Engineer: The target is a nuclear transport factor 2 family protein from Rhodococcus.

Target sequence: MTDLDRSLLDELAIRKLTDAYSHAVMRGDGFAAAACYSESGILSAYKAPDIVGRDKIGTILDKTLTPLKFTILTCTNGVVEVAGDNAVASWSVSEWLAVEDGDTLTCNFGVYEDTLARFAEGWRFTLRRFQVFSRGLVPFSGRFSSQPDLEHDYTVPRFLDPA

Starting binder: SQLEKEVDKAIIEGQVLNLHILKTQPEPAEGPEDLGVKVTPEEKKKLRKYIKLTKKAMKKVSKAMKKSDDPDLKQAMDNLSKLLKHLEKMLAQ

Backbone model:
């Protein structure tokens, strides 16, 4: 396998990791989201203290996501650069939140800036920094439904197993 | 140790509250040209609840600081104090 072939497969794996993280967040599964980070990985959230370590990220995300009525997290326009066992990525982020039923949504628009590394268990975030360009309340006259019943398995996969 | 677990719990509770509030609540106006977000009576009720929770978290951190010199406790107190000021500014709008 050429270096170019490996780099393309690594980019795909990183894009799948980002998708898995976003789906874990959307279903309120903070520990599944944290599994996307390395053991000493860092979540640098907008204006909040940095959260250092996979276990702390899991505990904190579990407690912050569980009370949300619903979350939509969309990461698009990804730029991924792989260099051997290291990578950087950047994503446009739209995040839409409801804490309770009401006439508004909270919206966060910004960028994820990521650093990643390849570990024995696959690619993982070593740092995910959320930079928010705008946050606000959006009038919303629609009704909130329960989360959709998803038929796809969006748990954190072992898709980086080189076997 | 049990003391290390008590310290970690106080810090984590503060970080959870910080992230939840800063992620879900609007920001206060930042100057005369910033219109900010108008705060309804229902939103004021929610802000008062978060102020209570923030003060409760600060008390837990303060109690842990009597038992430990861990610099992460001082950092946690500083972060909760900033959060309290954020919430009080929102409530005043």
């Amino acid at each position: 396998m050429t270096d170019l072939d490996r780099s393309l497969l690594d980019e795909l794996a990183i894009r799948k990791l980002t998708d898995a993280y976003s789906h874990a967040v959307m279903r309120g599964d903070g520990f599944a989201a944290a599994a996307c980070y390395s053991e000493s990985g860092i979540l640098s959230a907008y204006k909040a203290p940095d959260i250092v370590g996979r276990d702390k990220i899991g505990t904190i995300l579990d407690k912050t996501l569980t009370p949300l009525k619903f979350t939509i997290l969309t990461c698009t326009n990804g730029v991924v650069e792989v260099a051997g066992d290291n990578a950087v990525a950047s994503w446009s982020v739209s995040e839409w939140l409801a804490v309770e039923d009401g006439d508004t949504l909270t919206c966060n628009f910004g960028v994820y800036e990521d650093t990643l590394a390849r570990f024995a268990e696959g690619w993982r975030f070593t740092l995910r920094r959320f930079q928010v360009f705008s946050r606000g309340l959006v009038p919303f006259s629609g009704r909130f439904s329960s989360q959709p019943d998803l038929e796809h398995d969006y748990t954190v996969p072992r898709f980086l197993d080189p076997a | 140790s049990q003391l290390e677990k008590e310290v970690d719990k106080a810090i984590i509770e503060g970080q959870v509250l910080n992230l939840h509030i800063l992620k879900t609540q609007p920001e206060p106006a930042e100057g005369p040209e910033d219109l900010g977000v108008k705060v309804t009576p229902e939103e004021k009720k929610k802000l008062r609840k978060y102020i209570k929770l923030t003060k409760k978290a600060m008390k837990k951190v303060s109690k842990a600081m009597k038992k430990s010199d861990d610099p992460d406790l001082k950092q946690a107190m500083d972060n909760l104090s900033k959060l309290l000021k954020h919430l009080e500014k929102m409530l005043a709008q």

Analyst: All structures and binding outcomes here are computational predictions, not measurements.

Engineer: How does the binder fare with L19D, P26V, E30D and K46E?

Analyst: They are predicted to impair binding severely, leaving no reliable pose. In the starting design, our reference, Leu19 rests against target Thr64 and Pro26 against target Leu137, while Glu30 and Lys46 pair with the target's Lys47 and Glu100. Charging a packed leucine and reversing a paired charge could both be costly.

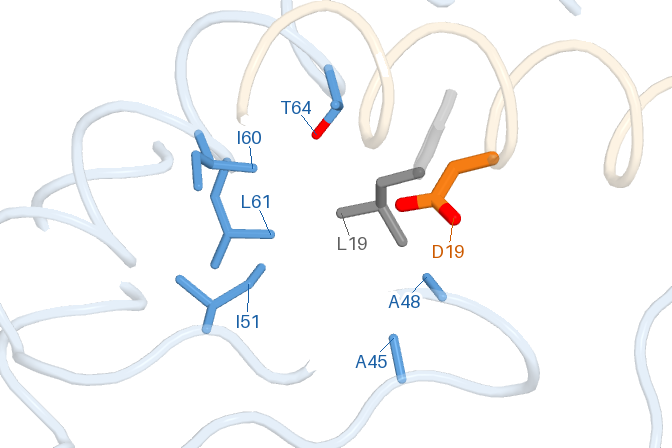
L19D laid onto the reference pose near target Ile60 and Thr64, with the old side chain gray, the new one orange and target residues blue. Throughout, dashed lines are the polar contacts of just the one model drawn; the text follows the consensus of the predictions, so the two can differ.

Engineer: What about K23F, Q25D and E27K?

Analyst: Computed binding goes down, and the pose is uncertain. In the reference, Lys23 forms a salt bridge with target Glu95, and Glu27 with target Lys47 and Arg135; Gln25 only grazes Arg135. Neither replacement can keep those bridges, but the cause is unresolved.

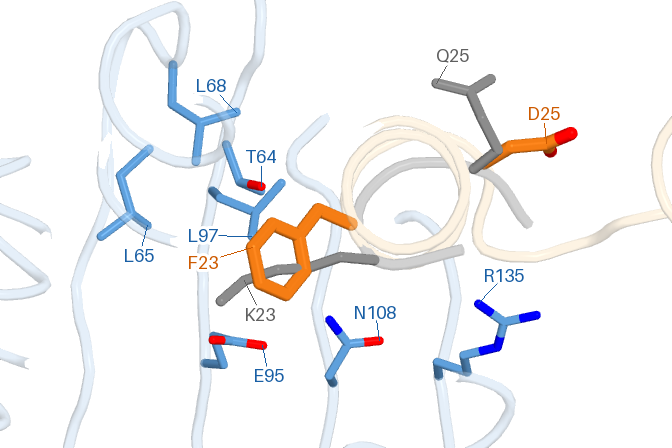
K23F and Q25D near target Glu95, Leu97 and Arg135.

Engineer: And I12W, L19F, K23D and P26F?

Analyst: That candidate is far inferior by the score, with no dependable placement. Aspartate replaces the lysine paired with target Glu95, which could bring repulsion. The large rings might also crowd the target's Ile60, Thr64 and Leu137.

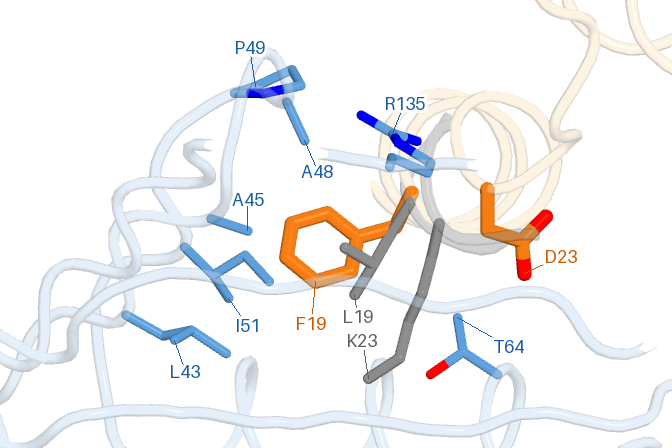
K23D and L19F laid onto the reference pose, with target Pro49, Thr64 and Arg135.

Engineer: Suppose we make H20N, L22I, V37L and N79Q.

Analyst: Computed binding falls sharply, and no trustworthy pose emerges. Reference Leu22 lies against target Lys47 and Ala48, and Asn79 against target Pro49; His20 and Val37 make only glancing contact. The contacts don't explain why such modest changes cost so much.

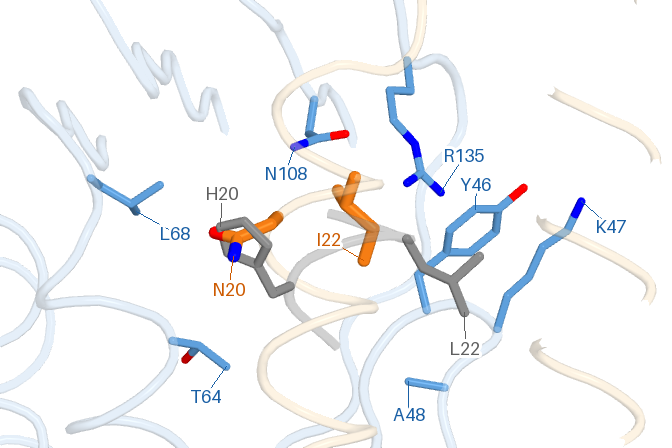
L22I and H20N laid onto the reference pose near target Lys47, Ala48 and Thr64.

Engineer: What do L22D, E30I and E43R do?

Analyst: They are predicted to be strongly deleterious, without a credible pose. Aspartate may suit target Ala48 poorly, and isoleucine cannot keep Glu30's salt bridge to target Lys47. The charge at binder position 43, in helix 2 beside target Leu137, also flips.

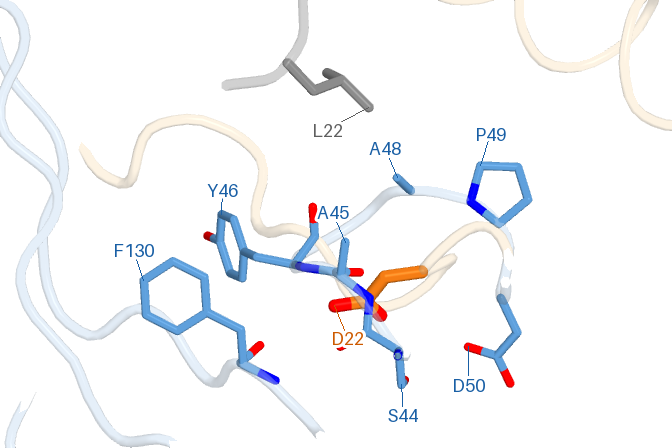
L22D laid onto the reference pose near target Tyr46, Ala48 and Pro49.

Engineer: How about Q15Y, Q25D and L53I?

Analyst: These are predicted to impair binding greatly, leaving the placement unclear. Gln15, in helix 1, sits against target Ile60, where tyrosine may be too bulky. Gln25 hardly meets the target and Leu53 has no lasting contact, though either could affect the binder's shape.

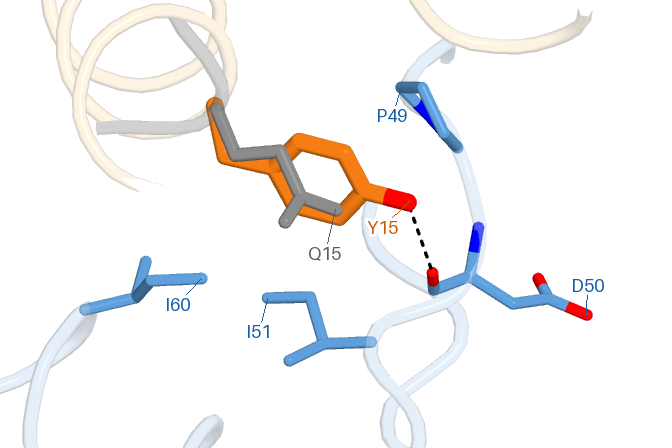
Q15Y near target Pro49, Ile51 and Ile60.

Engineer: What if K23F and Q25D come with I12D?

Analyst: Computed binding drops steeply, with no reliable pose. Ile12 brushes target Thr59 and Ile60, an unpromising setting for a charge, and phenylalanine cannot pair with target Glu95. Every candidate with Q25D has fared poorly, but always alongside other mutations.

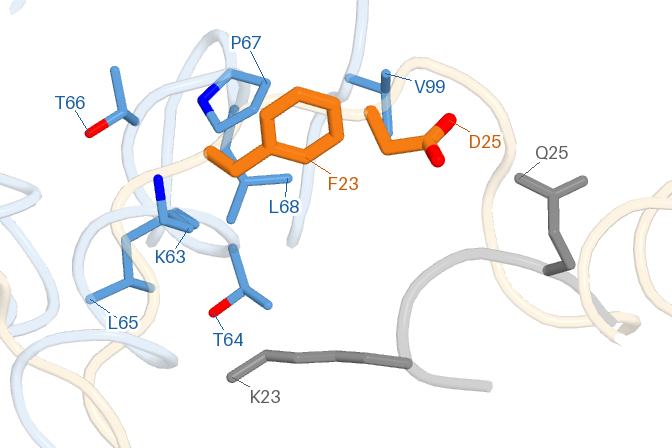
K23F and Q25D laid onto the reference pose near target Thr64, Leu68 and Val99.

Engineer: And I12R, L19F, E30Y and K46E?

Analyst: The set is predicted to be highly deleterious, and the pose is doubtful. Tyr30 and Glu46 cannot keep the salt bridges to target Lys47 and Glu100. Meanwhile, Arg12 and Phe19 add bulk where helix 1 meets the target's Ile60 and Thr64.

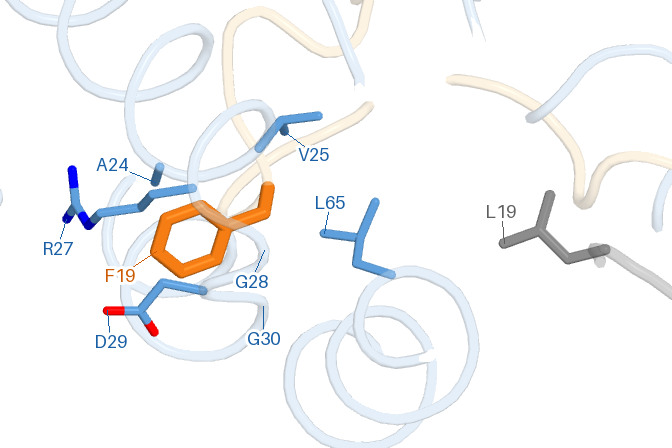
L19F laid onto the reference pose, with target Val25, Arg27 and Leu65.

Engineer: What happens with H20F, K23M and E33D?

Analyst: They are predicted to improve binding greatly, and this becomes the reference. His20 only skimmed target Thr64 and Leu68, whereas Phe20 nestles against Thr64, Pro67 and Val99. Met23 gives up the salt bridge to target Glu95 but keeps the packing on Leu97 and the backbone hydrogen bond to Asn108. Asp33 makes no steady contact. This largely nonpolar patch probably prefers hydrophobic partners, though no single mutation can take the credit.

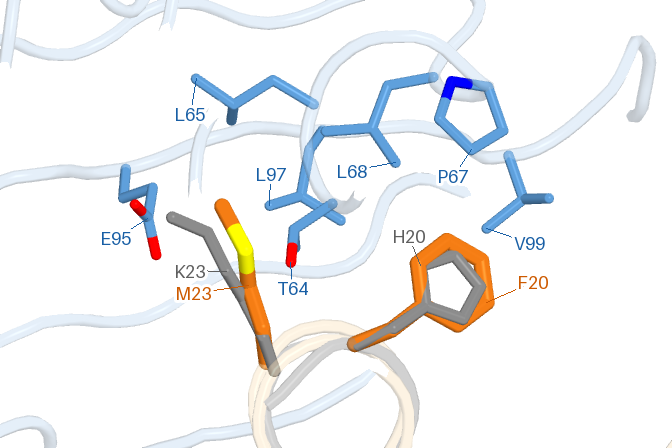
K23M and H20F near target Thr64, Pro67, Leu97 and Val99.

Engineer: From there, what about I11M, E27G and E30T?

Analyst: The candidate is inferior by the score. Position 11 stays clear of the target. Gly27 loses the packing on target Tyr46 and Lys47 and the salt bridges to Lys47 and Arg135, while Thr30 loses its own bridge to Lys47. Stripping both acids from this binder loop, with nothing in exchange, may be the cost.

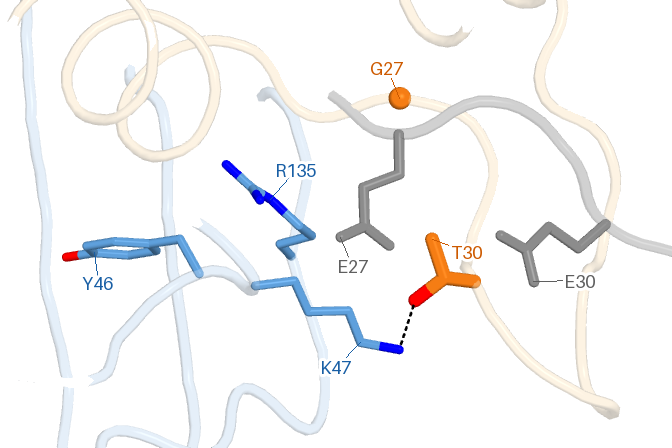
E27G and E30T near target Tyr46, Lys47 and Arg135.

Engineer: And L22R, E27K and N79D?

Analyst: Together they are predicted to be neutral, so the reference stands. Lys27 loses the salt bridges and only brushes target Arg135. Arg22 keeps leucine's contacts and adds target Tyr46, while Asp79 stays against target Pro49. Glu27 is therefore dispensable here, perhaps because Arg22 compensates and Glu30 remains.

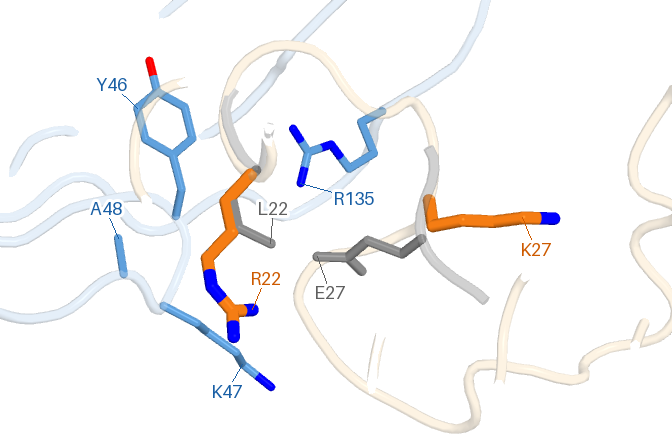
L22R and E27K near target Tyr46, Lys47, Ala48 and Arg135.

Engineer: How do L19V, F20I, L22Y and Q25Y compare?

Analyst: Computed binding goes down. Ile20 keeps target Thr64 but no longer reaches Pro67 or Val99. Tyr22 gains target Tyr46 but loses the backbone hydrogen bond to Arg135, which Tyr25 merely grazes. Binder Glu42 also nears the like-charged target Asp103. These costs apparently outweigh added packing, such as Val19 on target Ile60.

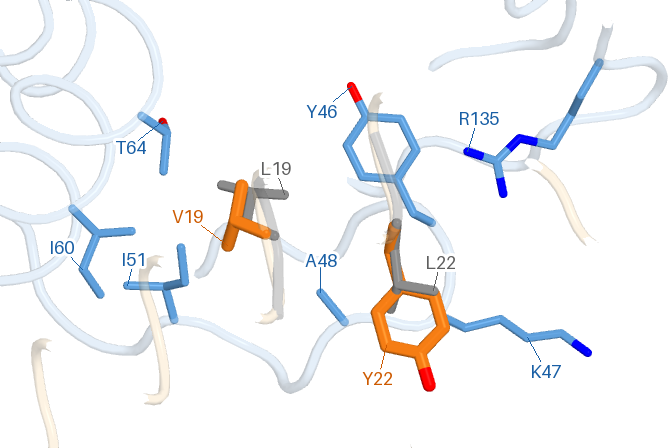
L19V and L22Y near target Tyr46, Ile60, Thr64 and Arg135.

Engineer: What about V16Q, T24Q and N79M?

Analyst: They are predicted to impair binding markedly. Gln16 adds a hydrogen bond to target Thr64, and Gln24 keeps threonine's contacts with target Val99 and Thr106. But Met79 moves from target Pro49 to Val52, and the binder's Gln15, Asn18 and Phe20 slip off Ile60, Pro49 and Val99, respectively. New polar contacts seem not to repay the disturbed packing.

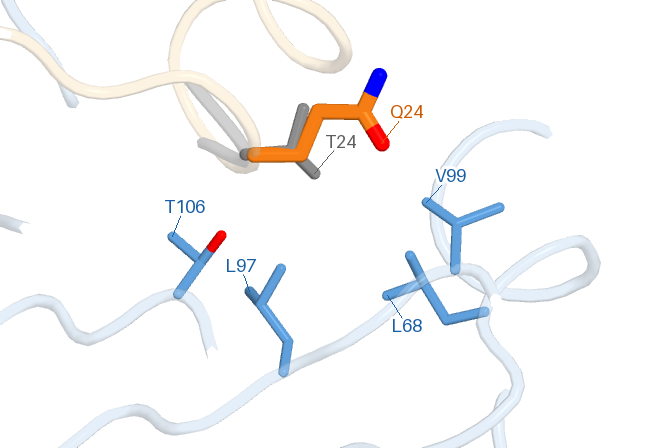
T24Q near target Leu97, Val99 and Thr106.

Engineer: Take Q15A, L22A, E43Q and D72E.

Analyst: That candidate is superior by the score and becomes the reference. Ala15 loses a hydrogen bond to the backbone of target Asp50 but still meets Ile60. Ala22 leaves target Lys47, keeping Ala48 and the backbone bond to Arg135. Gln43 stays on target Leu137, and Phe20 loses target Pro67. In helix 3, the longer Glu72 forms a salt bridge to target Lys56, where aspartate had no steady contact. That bridge may help, as may the smaller side chains, but neither is isolated.

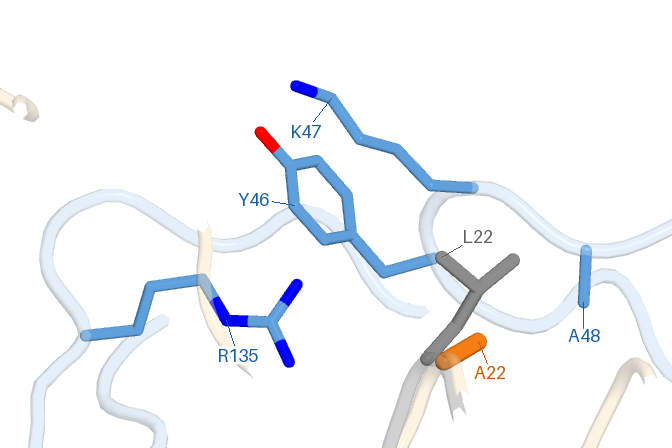
L22A near target Lys47, Ala48 and Arg135.

Engineer: What comes of F20N, A22R and N79D?

Analyst: Computed binding plunges, and the pose shifts. Asn20 only skims target Thr64, giving up Leu68 and Val99. Arg22 hydrogen-bonds to the backbone of target Lys47 but nears the like-charged Arg135, and Asp79 leaves target Pro49. The backbone bonds from binder Met23 to Asn108 and Thr24 to Thr106 also break. Arg22 and Asp79 appeared in the neutral candidate, so losing the ring is the likelier cause, though the background differs.

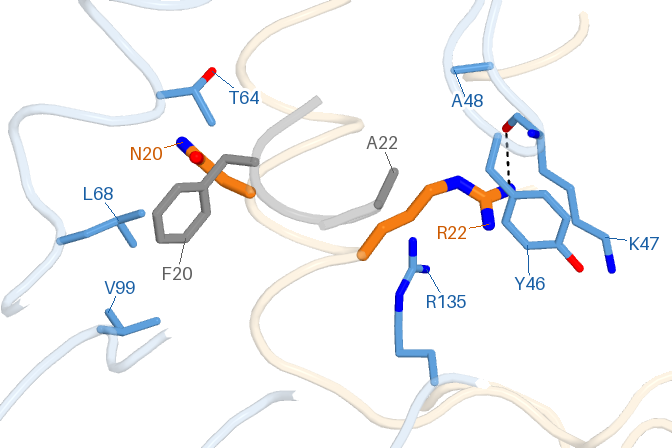
A22R and F20N near target Lys47, Thr64, Val99 and Arg135.

Engineer: And I12M, N18S, M23A and E27F?

Analyst: The combination is predicted to be very deleterious. Ala23 keeps the backbone bond to target Asn108 but cannot reach Leu97, probably leaving a gap. Phe27 lies against target Lys47 and Arg135 without salt bridges, and binder Pro26 loses Thr106, Arg135 and Gly136. Met12 drops target Lys63, while Ser18 stays on Pro49. The damage may be shared.

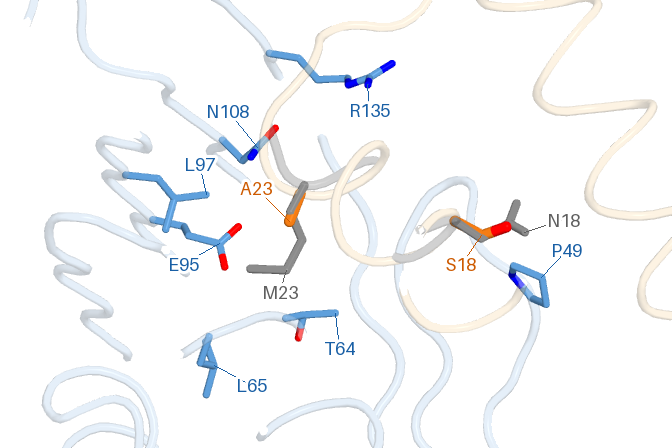
M23A and N18S near target Pro49, Leu97 and Asn108.

Engineer: What about N18W, A22W, P26R and E27Y?

Analyst: They are predicted to impair binding. The tryptophans cover more of the target loop from Tyr46 to Pro49. However, Arg26 retains only target Leu137, where proline also met Thr106, Arg135 and Gly136. Tyr27 loses steady contact, and Phe20 leaves target Leu68. The added bulk seems not to replace the binder loop's close fit.

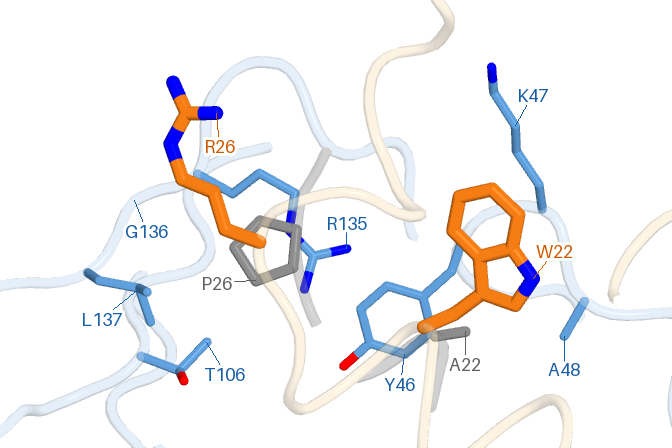
P26R and A22W near target Tyr46, Lys47, Arg135 and Leu137.

Engineer: Which design is best overall?

Analyst: The one carrying H20F, K23M and E33D plus Q15A, L22A, E43Q and D72E. It has a confidently modelled interface and is predicted to bind far better than the start.

Final binder: SQLEKEVDKAIIEGAVLNLFIAMTQPEPAEGPDDLGVKVTPEQKKKLRKYIKLTKKAMKKVSKAMKKSDDPELKQAMDNLSKLLKHLEKMLAQ

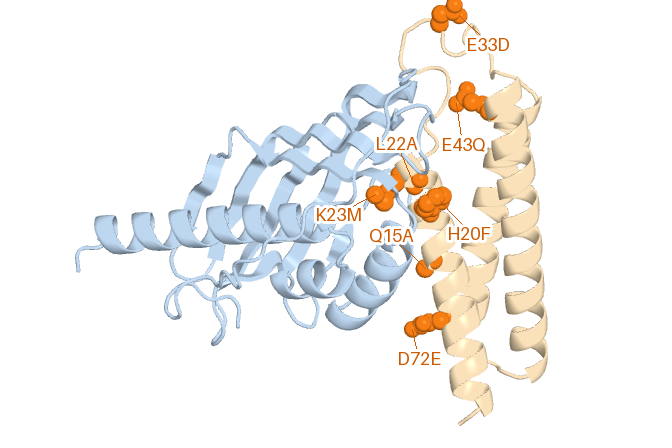
The final complex, with the target pale blue, the binder pale orange and side chains that differ from the start as orange spheres.

Engineer: So what does this target want from a binder?

Analyst: The predictions favor a nonpolar face on helix 1. The binder's Ile12, Ala15, Val16 and Leu19 line the target helix around Ile60 and Thr64. An aromatic ring at 20 spans target Thr64, Leu68 and Val99, and a long, flexible hydrophobic side chain at 23 reaches Leu97. Alanine suffices at 22, and the backbone at binder positions 22, 23 and 24 hydrogen-bonds to target Arg135, Asn108 and Thr106.

Around that core, they favor compact Pro26 against the target strand from Arg135 to Leu137, and asparagines at 18 and 79 against target Pro49. Complementary charges line the edge: binder Glu27 with Lys47 and Arg135, Lys46 with Asp103, and Glu72 with Lys56.

They disfavor shrinking 20 or 23, putting acids on the nonpolar face, replacing Pro26 and removing both loop acids at 27 and 30. Since the mutations always come in groups, each of these preferences remains an inference.